User: The target is a ribonucleoprotein from Borreliaceae, possibly a single domain of it: MLGDRYILVVYASKTGNIERFIAKTGLKDTFRIVTGSEIVNRPYVLLTYTISFGKVPSEVENFLKHNFKLMVGVAGSGNRNWGDSFCNAVNLIRNEYNVEEILKFELSGTSHDVESFVERIKNEALRVK

The starting design is an 86-residue minibinder: SPEAASETPEEFFVFLMDLIRFVQLAAEGEMSDEELFAQIRDNPELLDPLEAYLREALRRTSDPRRRRAIKRALEMIEEVRRELAQ

Structure prediction before any mutation:
Amino acid sequence: MLGDRYILVVYASKTGNIERFIAKTGLKDTFRIVTGSEIVNRPYVLLTYTISFGKVPSEVENFLKHNFKLMVGVAGSGNRNWGDSFCNAVNLIRNEYNVEEILKFELSGTSHDVESFVERIKNEALRVK
Amino acid sequence: SPEAASETPEEFFVFLMDLIRFVQLAAEGEMSDEELFAQIRDNPELLDPLEAYLREALRRTSDPRRRRAIKRALEMIEEVRRELAQ
Repeated sequence: MLGDRYILVVYASKTGNIERFIAKTGLKDTFRIVTGSEIVNRPYVLLTYTISFGKVPSEVENFLKHNFKLMVGVAGSGNRNWGDSFCNAVNLIRNEYNVEEILKFELSGTSHDVESFVERIKNEALRVK
Repeated sequence: SPEAASETPEEFFVFLMDLIRFVQLAAEGEMSDEELFAQIRDNPELLDPLEAYLREALRRTSDPRRRRAIKRALEMIEEVRRELAQ
């Protein structure tokens, strides 16, 4: 990881799962959505959770109203026991904004999820140069 | 029990579903026992419903890997109960 460049990760977290995932990645260039009124000025990948049986969190919706142009991809945390609602916020965002799906993972993520995400974030940085 | 003053019935159910999923992932070798233990310890209000779920799952499961994971989770529940009884 030393010497590699990574794209900005913008994230939201409610129950700590995404915060724990981010900590496991070791990525430093991260930004947390709190209200959704925040502004970013660089390309980024969004990492979100899903609420209410398949909905986008309200702070994420508000953030994207003002920041969608620089979003290059979307990832999400969910729970597969919710079936068809698993990570549905990712599906909704991907479809509305025509961005690629980076990764869907469960809860705080496995070691494979962490490795996959870090590789994707590095590859996205190469694409936006 | 630790007071989760803002915990709603929906939050309680979501947390239980997450604990169940953690056990399932540990059985598949995808989550560590350390992560699972921490999750069980952090949710003492869920020990009884989780145990009930796991004992039913143990009765219905013949796969040795899954049975070992369920037994480990039940042991973790008992360890947390011992800690709380101090």

Where does it sit?

Model: The structures and binding outcomes here all come from prediction, not measurement. The binder's second helix lies against target T15, N79, N81, W82, E106 and L107, while its third helix reaches target K24. Each mutant is built on the best design so far, the incumbent, and compared with it. Changes are always in the binder.

User: Would D18→Y/E35→H help or hurt the interaction with the target?

Model: Hurt, badly, the prediction says. In the starting design, D18 on helix 2 hydrogen-bonds to target N79 and rests against target L107, while E35 on helix 3 forms a salt bridge with target K24. The mutant cannot be placed reliably. Losing those polar contacts may be why, but neither change can be singled out.

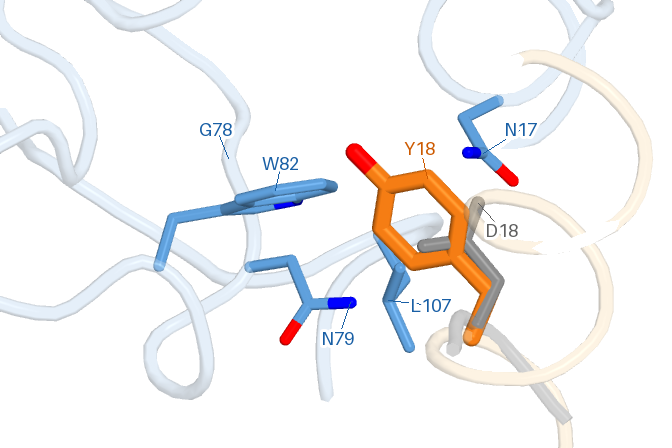
D18→Y laid onto the earlier pose near target N17, N79 and L107, with the old side chain gray, the new one orange and target residues blue. These views use one predicted model apiece and draw its polar contacts as dashes; the description keeps to bonds found in a majority of the models.

User: I'm deciding whether to order F22→N/Q39→Y. Does it bind better or worse than the incumbent?

Model: Neither, it's predicted to be about the same. On helix 2, asparagine gives up most of F22's contact with target L107. On helix 3, tyrosine settles against target R20, which Q39 only grazes. The loss and gain may cancel, or both may be minor.

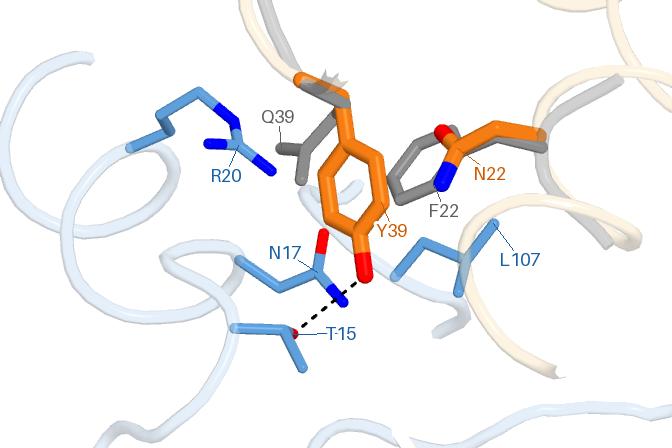
F22→N/Q39→Y near target T15, N17, R20 and L107, with the old binder laid onto the new pose.

User: Describe the change in predicted affinity resulting from R21→L/E35→Y.

Model: Predicted affinity falls steeply. R21 on helix 2 pairs with target E106, as E35 does with target K24. Uncharged replacements can make neither salt bridge, a plausible cause, though there is no dependable pose to inspect.

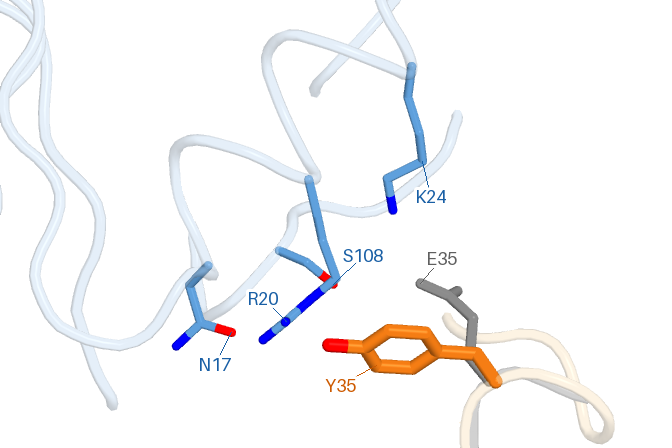
E35→Y laid onto the earlier pose near target R20 and K24.

User: How's binding affected by F22→V?

Model: It isn't, really, in the model. Valine only brushes target L107, where the larger ring packs, and binder E10 gains a hydrogen bond to target S52. The phenyl ring's contact seems dispensable in this design.

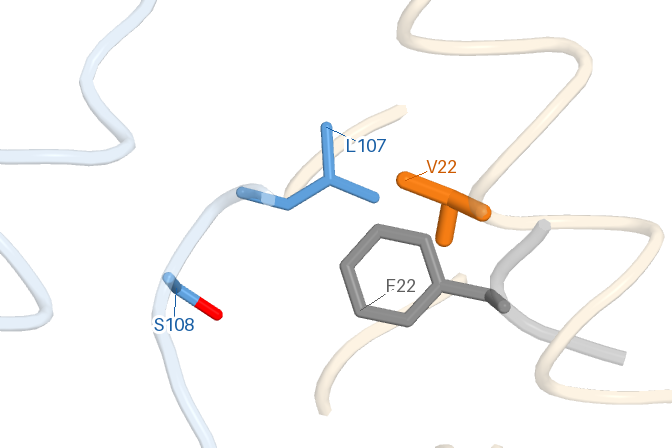
F22→V beside target L107 and S108.

User: What does M17→I/R21→F do to the binder's affinity for the target?

Model: It lowers predicted affinity sharply, and no trustworthy pose emerges. M17 on helix 2 bonds to target N79 through backbone, which isoleucine could in principle preserve. Phenylalanine cannot replace R21's salt bridge to target E106, making it the likelier culprit, though the pair leaves that unsettled.

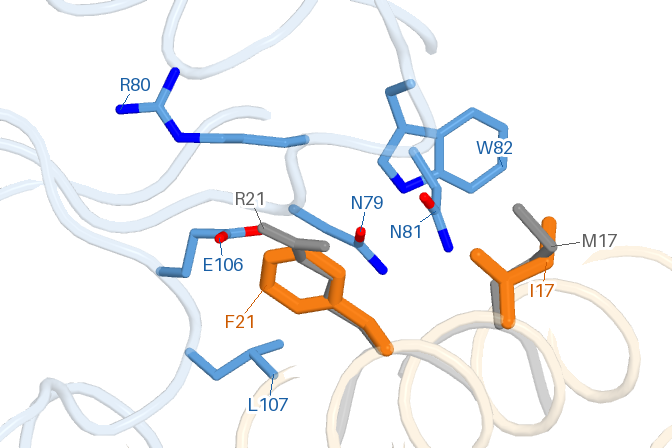
M17→I/R21→F laid onto the earlier pose near target N79, W82, E106 and L107.

User: Would V14→F/D18→N help or hurt?

Model: Neither, really, by prediction. V14 on helix 2 touches target W82, and phenylalanine extends that to target T50, I51 and S52 for no net benefit. N18 keeps aspartate's contacts with target N79 and L107, suggesting that hydrogen bonding matters more there than charge.

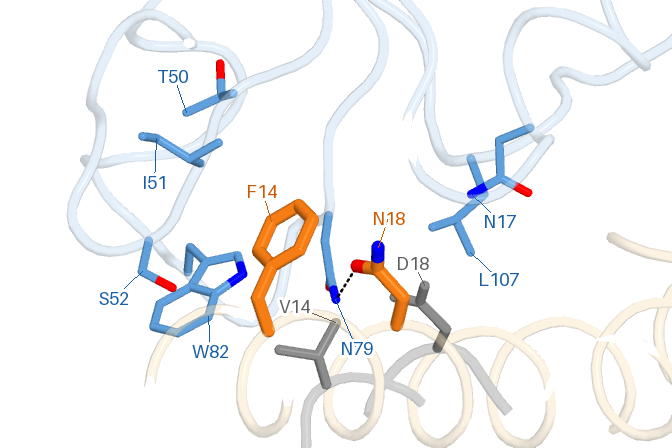
V14→F/D18→N among target T50, I51, S52, N79, W82 and L107.

User: If I order E7→W, should I expect better or worse binding?

Model: Better; predicted binding improves greatly, and this becomes the incumbent. E7 sits in a loop with no lasting target contact, whereas tryptophan lies against target K14 and T15, probably burying surface under its broad ring. Other contacts appear too: binder E10 hydrogen-bonds to target S52, F22 meets target N17, and A38 meets target R20. Some of the benefit may come from better overall seating.

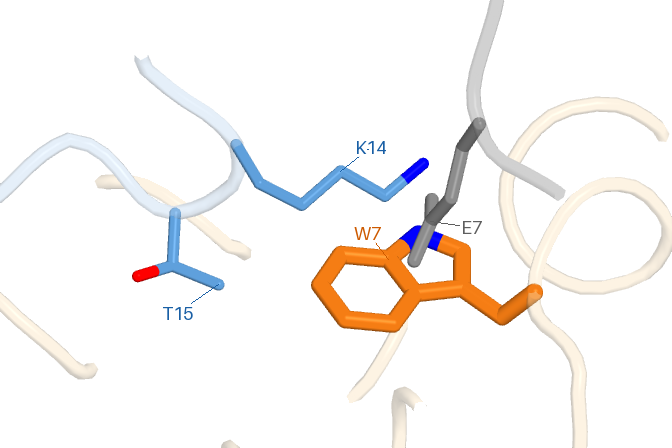
E7→W beside target K14 and T15, with the old binder laid onto the new pose.

User: Describe what happens to predicted affinity with V14→S.

Model: Predicted affinity holds steady. V14 now only skims target S52 and W82. Serine adds a hydrogen bond to the target S52 backbone, which may merely repay the cost of taking its hydroxyl out of water.

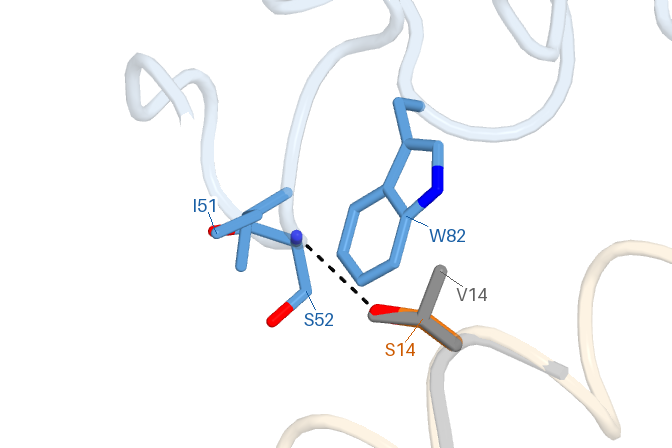
V14→S near target I51, S52 and W82.

User: How's binding affected by F22→Y/E45→A?

Model: Positively, in the prediction, so both changes carry forward. Tyrosine keeps the ring against target L107 and adds hydrogen bonds to target N17, R20 and S108, including the latter's backbone. Binder position 45, on helix 4, stays off the target either way, so the new hydroxyl is the likelier cause, though it is not tested alone. Binder M17 also gains contact with target N81, while W7 loses its packing and F15 leaves target T15.

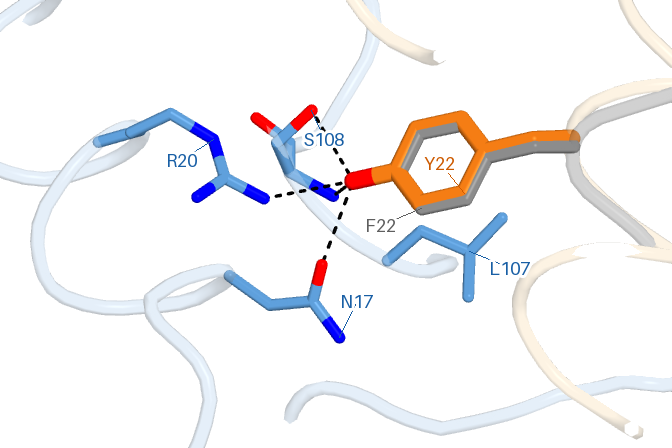
F22→Y among target N17, R20, L107 and S108.

User: What does R21→S/Q39→H do to affinity?

Model: It lowers computed affinity a great deal. Serine hydrogen-bonds to target N79 and N81 but forfeits arginine's packing and its salt bridge with target E106. In this incumbent, Q39 hydrogen-bonds to target T15 and R20, which histidine hardly reaches. Either loss could contribute.

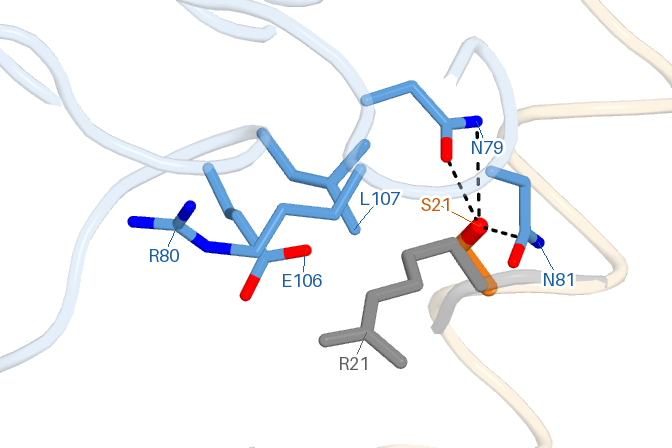
R21→S near target N79, N81, E106 and L107.

User: Would V14→S/Q39→M help or hurt the interaction?

Model: Hurt, according to the model. Serine hydrogen-bonds to target S52, but methionine lacks the amide that links Q39 to target T15 and R20. Binder W7 and F15 regain packing as E10, E11 and R21 lose some. Since V14→S alone is neutral in the earlier background, suspicion falls on Q39→M.

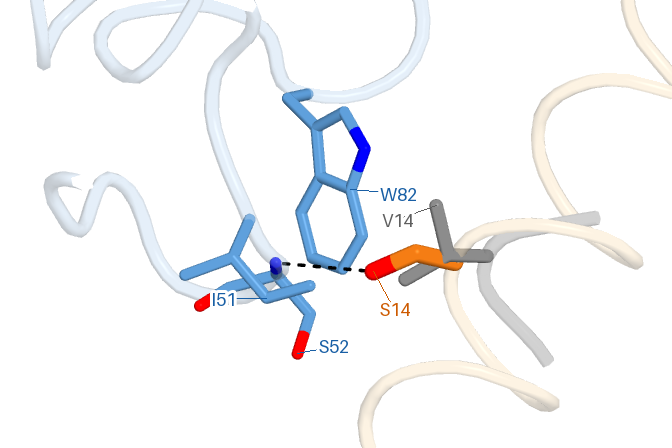
V14→S beside target I51, S52 and W82.

User: I'm considering ordering R21→L. Does it bind better or worse than the incumbent?

Model: Worse; predicted binding drops. Leucine still rests against target N79, E106 and L107, and even adds target R80, but the salt bridge to target E106 is gone. Binder E11 also loses packing against target K14. This single change suggests that hydrophobic contact cannot stand in for arginine's charge.

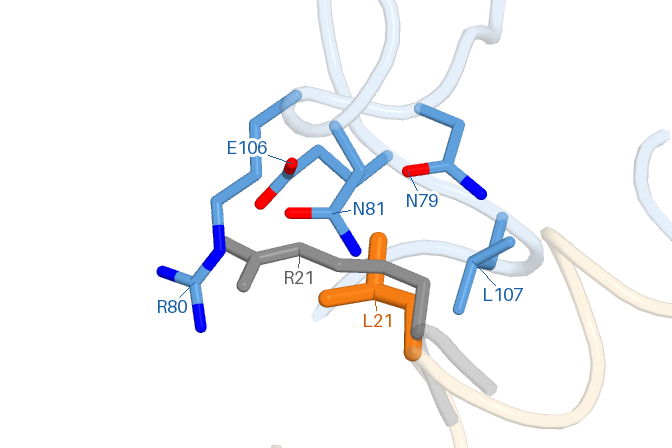
R21→L among target N79, R80, E106 and L107.

User: Describe the shift in predicted affinity from V14→S/Q39→L.

Model: Predicted affinity falls. Leucine is close to glutamine in size but cannot make its hydrogen bonds to target T15 and R20, and binder A38 also slips off that arginine. Here serine finds no stable partner to replace valine's contact with target S52, so both sites may share the blame.

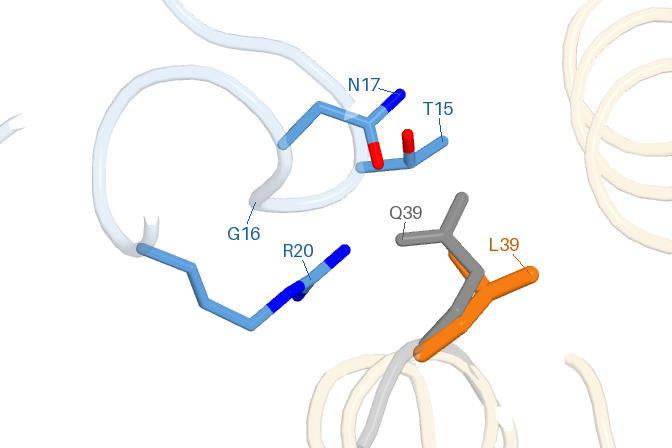
Q39→L near target T15, G16, N17 and R20.

User: How's binding affected by Q39→K?

Model: Very negatively, as modelled. Lysine loses glutamine's hydrogen bonds and puts a positive charge beside target R20. Binder Y22 loses its bond to that arginine too, and M17 and R21 shed some packing. Repulsion probably explains why this fares worse than the mutants carrying methionine or leucine here.

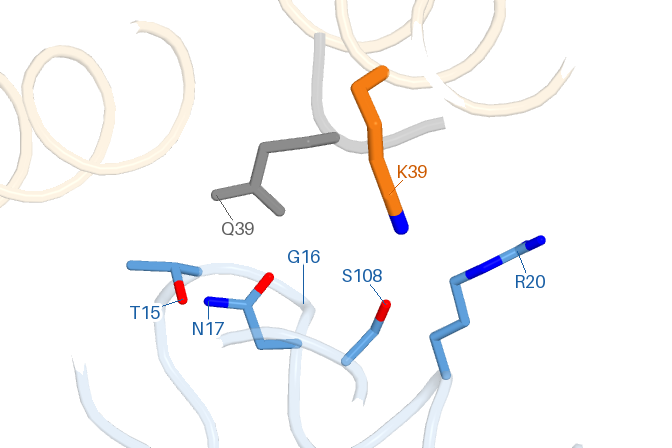
Q39→K near target T15, N17, R20 and S108.

User: What does R21→F/Y22→L do to affinity?

Model: It cuts predicted affinity heavily. F21 leans on target N81, with no salt bridge to target E106. L22 keeps contact with target L107 but none of tyrosine's hydrogen bonds. The binder shifts, separating F13 from target W82 and M17 from target N79. New contacts, including a salt bridge from binder E3 to target R32, evidently don't compensate.

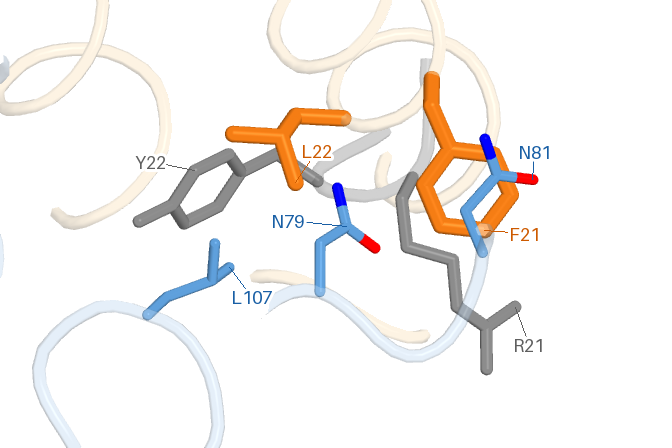
R21→F/Y22→L near target N79, N81 and L107, with the old binder laid onto the new pose.

User: Would V14→S/L19→S help or hurt?

Model: Help, the prediction says, making this the incumbent. S14 keeps valine's contact with target S52 and hydrogen-bonds to its backbone. Binder W7 returns to target T15 and E10 packs against target I51 and K55, although a few contacts go, including Y22's bond to the target S108 backbone. Binder position 19, on helix 2, has no regular target contact before or after. As no other mutant with V14→S improves, the contacts don't fully explain this gain.

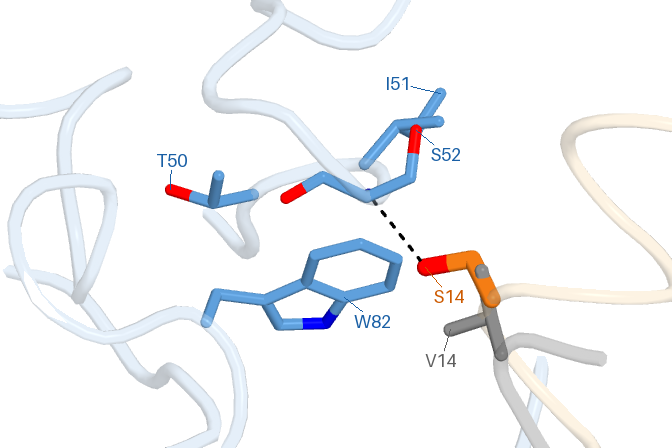
V14→S among target T50, I51, S52 and W82.

User: Is M31→V/A38→M one to order? Does it bind better or worse?

Model: Neither; expected binding is about the same, and the incumbent stays. Valine drops the faint contact between loop residue M31 and target L107. On helix 3, methionine lies against target R20 just as A38 does, so the extra length appears to add little.

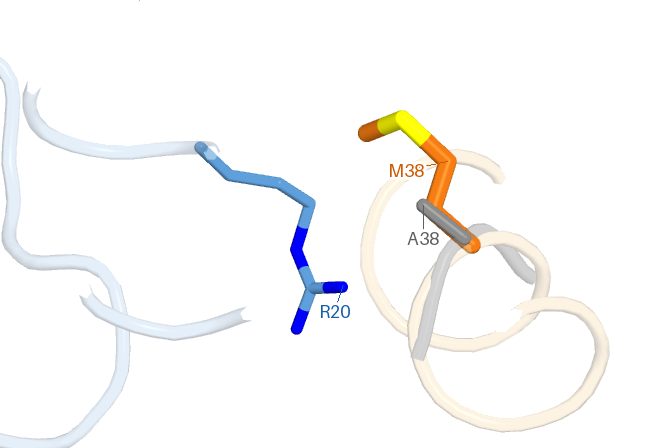
A38→M beside target R20.

User: Describe the effect of E10→R/Y22→F on predicted affinity.

Model: Predicted affinity falls. E10 on helix 2 hydrogen-bonds to target S52 and forms a salt bridge with target K55; arginine loses both and brings like charges together. Phenylalanine preserves Y22's packing but not its hydrogen bonds to target N17, R20 and S108. Binder D18 also loses a bond to target N17. Both changes plausibly cost something, in unknown shares.

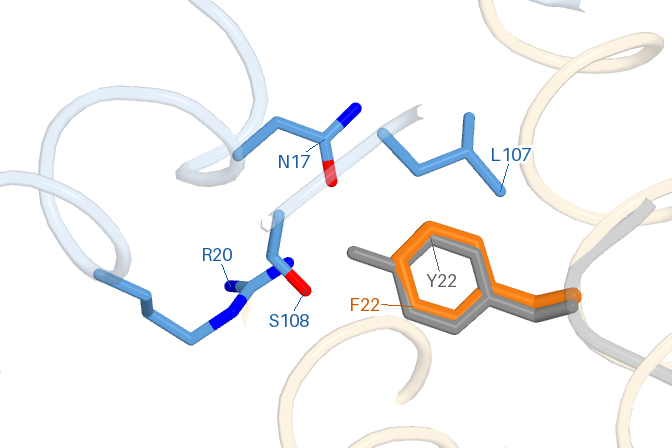
Y22→F among target N17, R20, L107 and S108.

User: Which design comes out best overall?

Model: The one carrying E7→W/V14→S/L19→S/F22→Y/E45→A, which has a confidently modelled interface and is predicted to bind far better than the start: SPEAASWTPEEFFSFLMDSIRYVQLAAEGEMSDEELFAQIRDNPALLDPLEAYLREALRRTSDPRRRRAIKRALEMIEEVRRELAQ

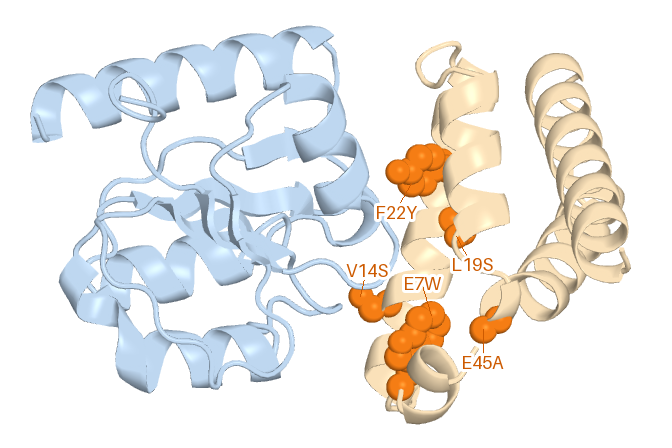
The whole final complex, with the target pale blue, the binder pale orange and side chains that differ from the start as orange spheres.

User: What does this target want from a binder?

Model: The predictions favor well-matched polar groups along helices 2 and 3, supported by aromatic packing. At the center, they favor arginine at binder position 21 to pair with target E106, tyrosine at 22 to cover target L107 while bonding to target N17, R20 and S108, and glutamine at 39 to offer target R20 a neutral amide. Tryptophan at 7, near target T15, gives the clearest gain from a single change.

With less certainty, because the evidence comes from paired changes, they favor acids at binder positions 10 and 35, facing target K55 and K24, and a compact hydrogen-bonding residue at 18 for target N79. Binder positions 14, 31 and 38 look tolerant, and serine at 14 comes with a gain only alongside serine at 19.

The predictions argue against placing positive charge beside target R20 or K55, and against trading a salt bridge or hydrogen-bond network for hydrophobic contact alone.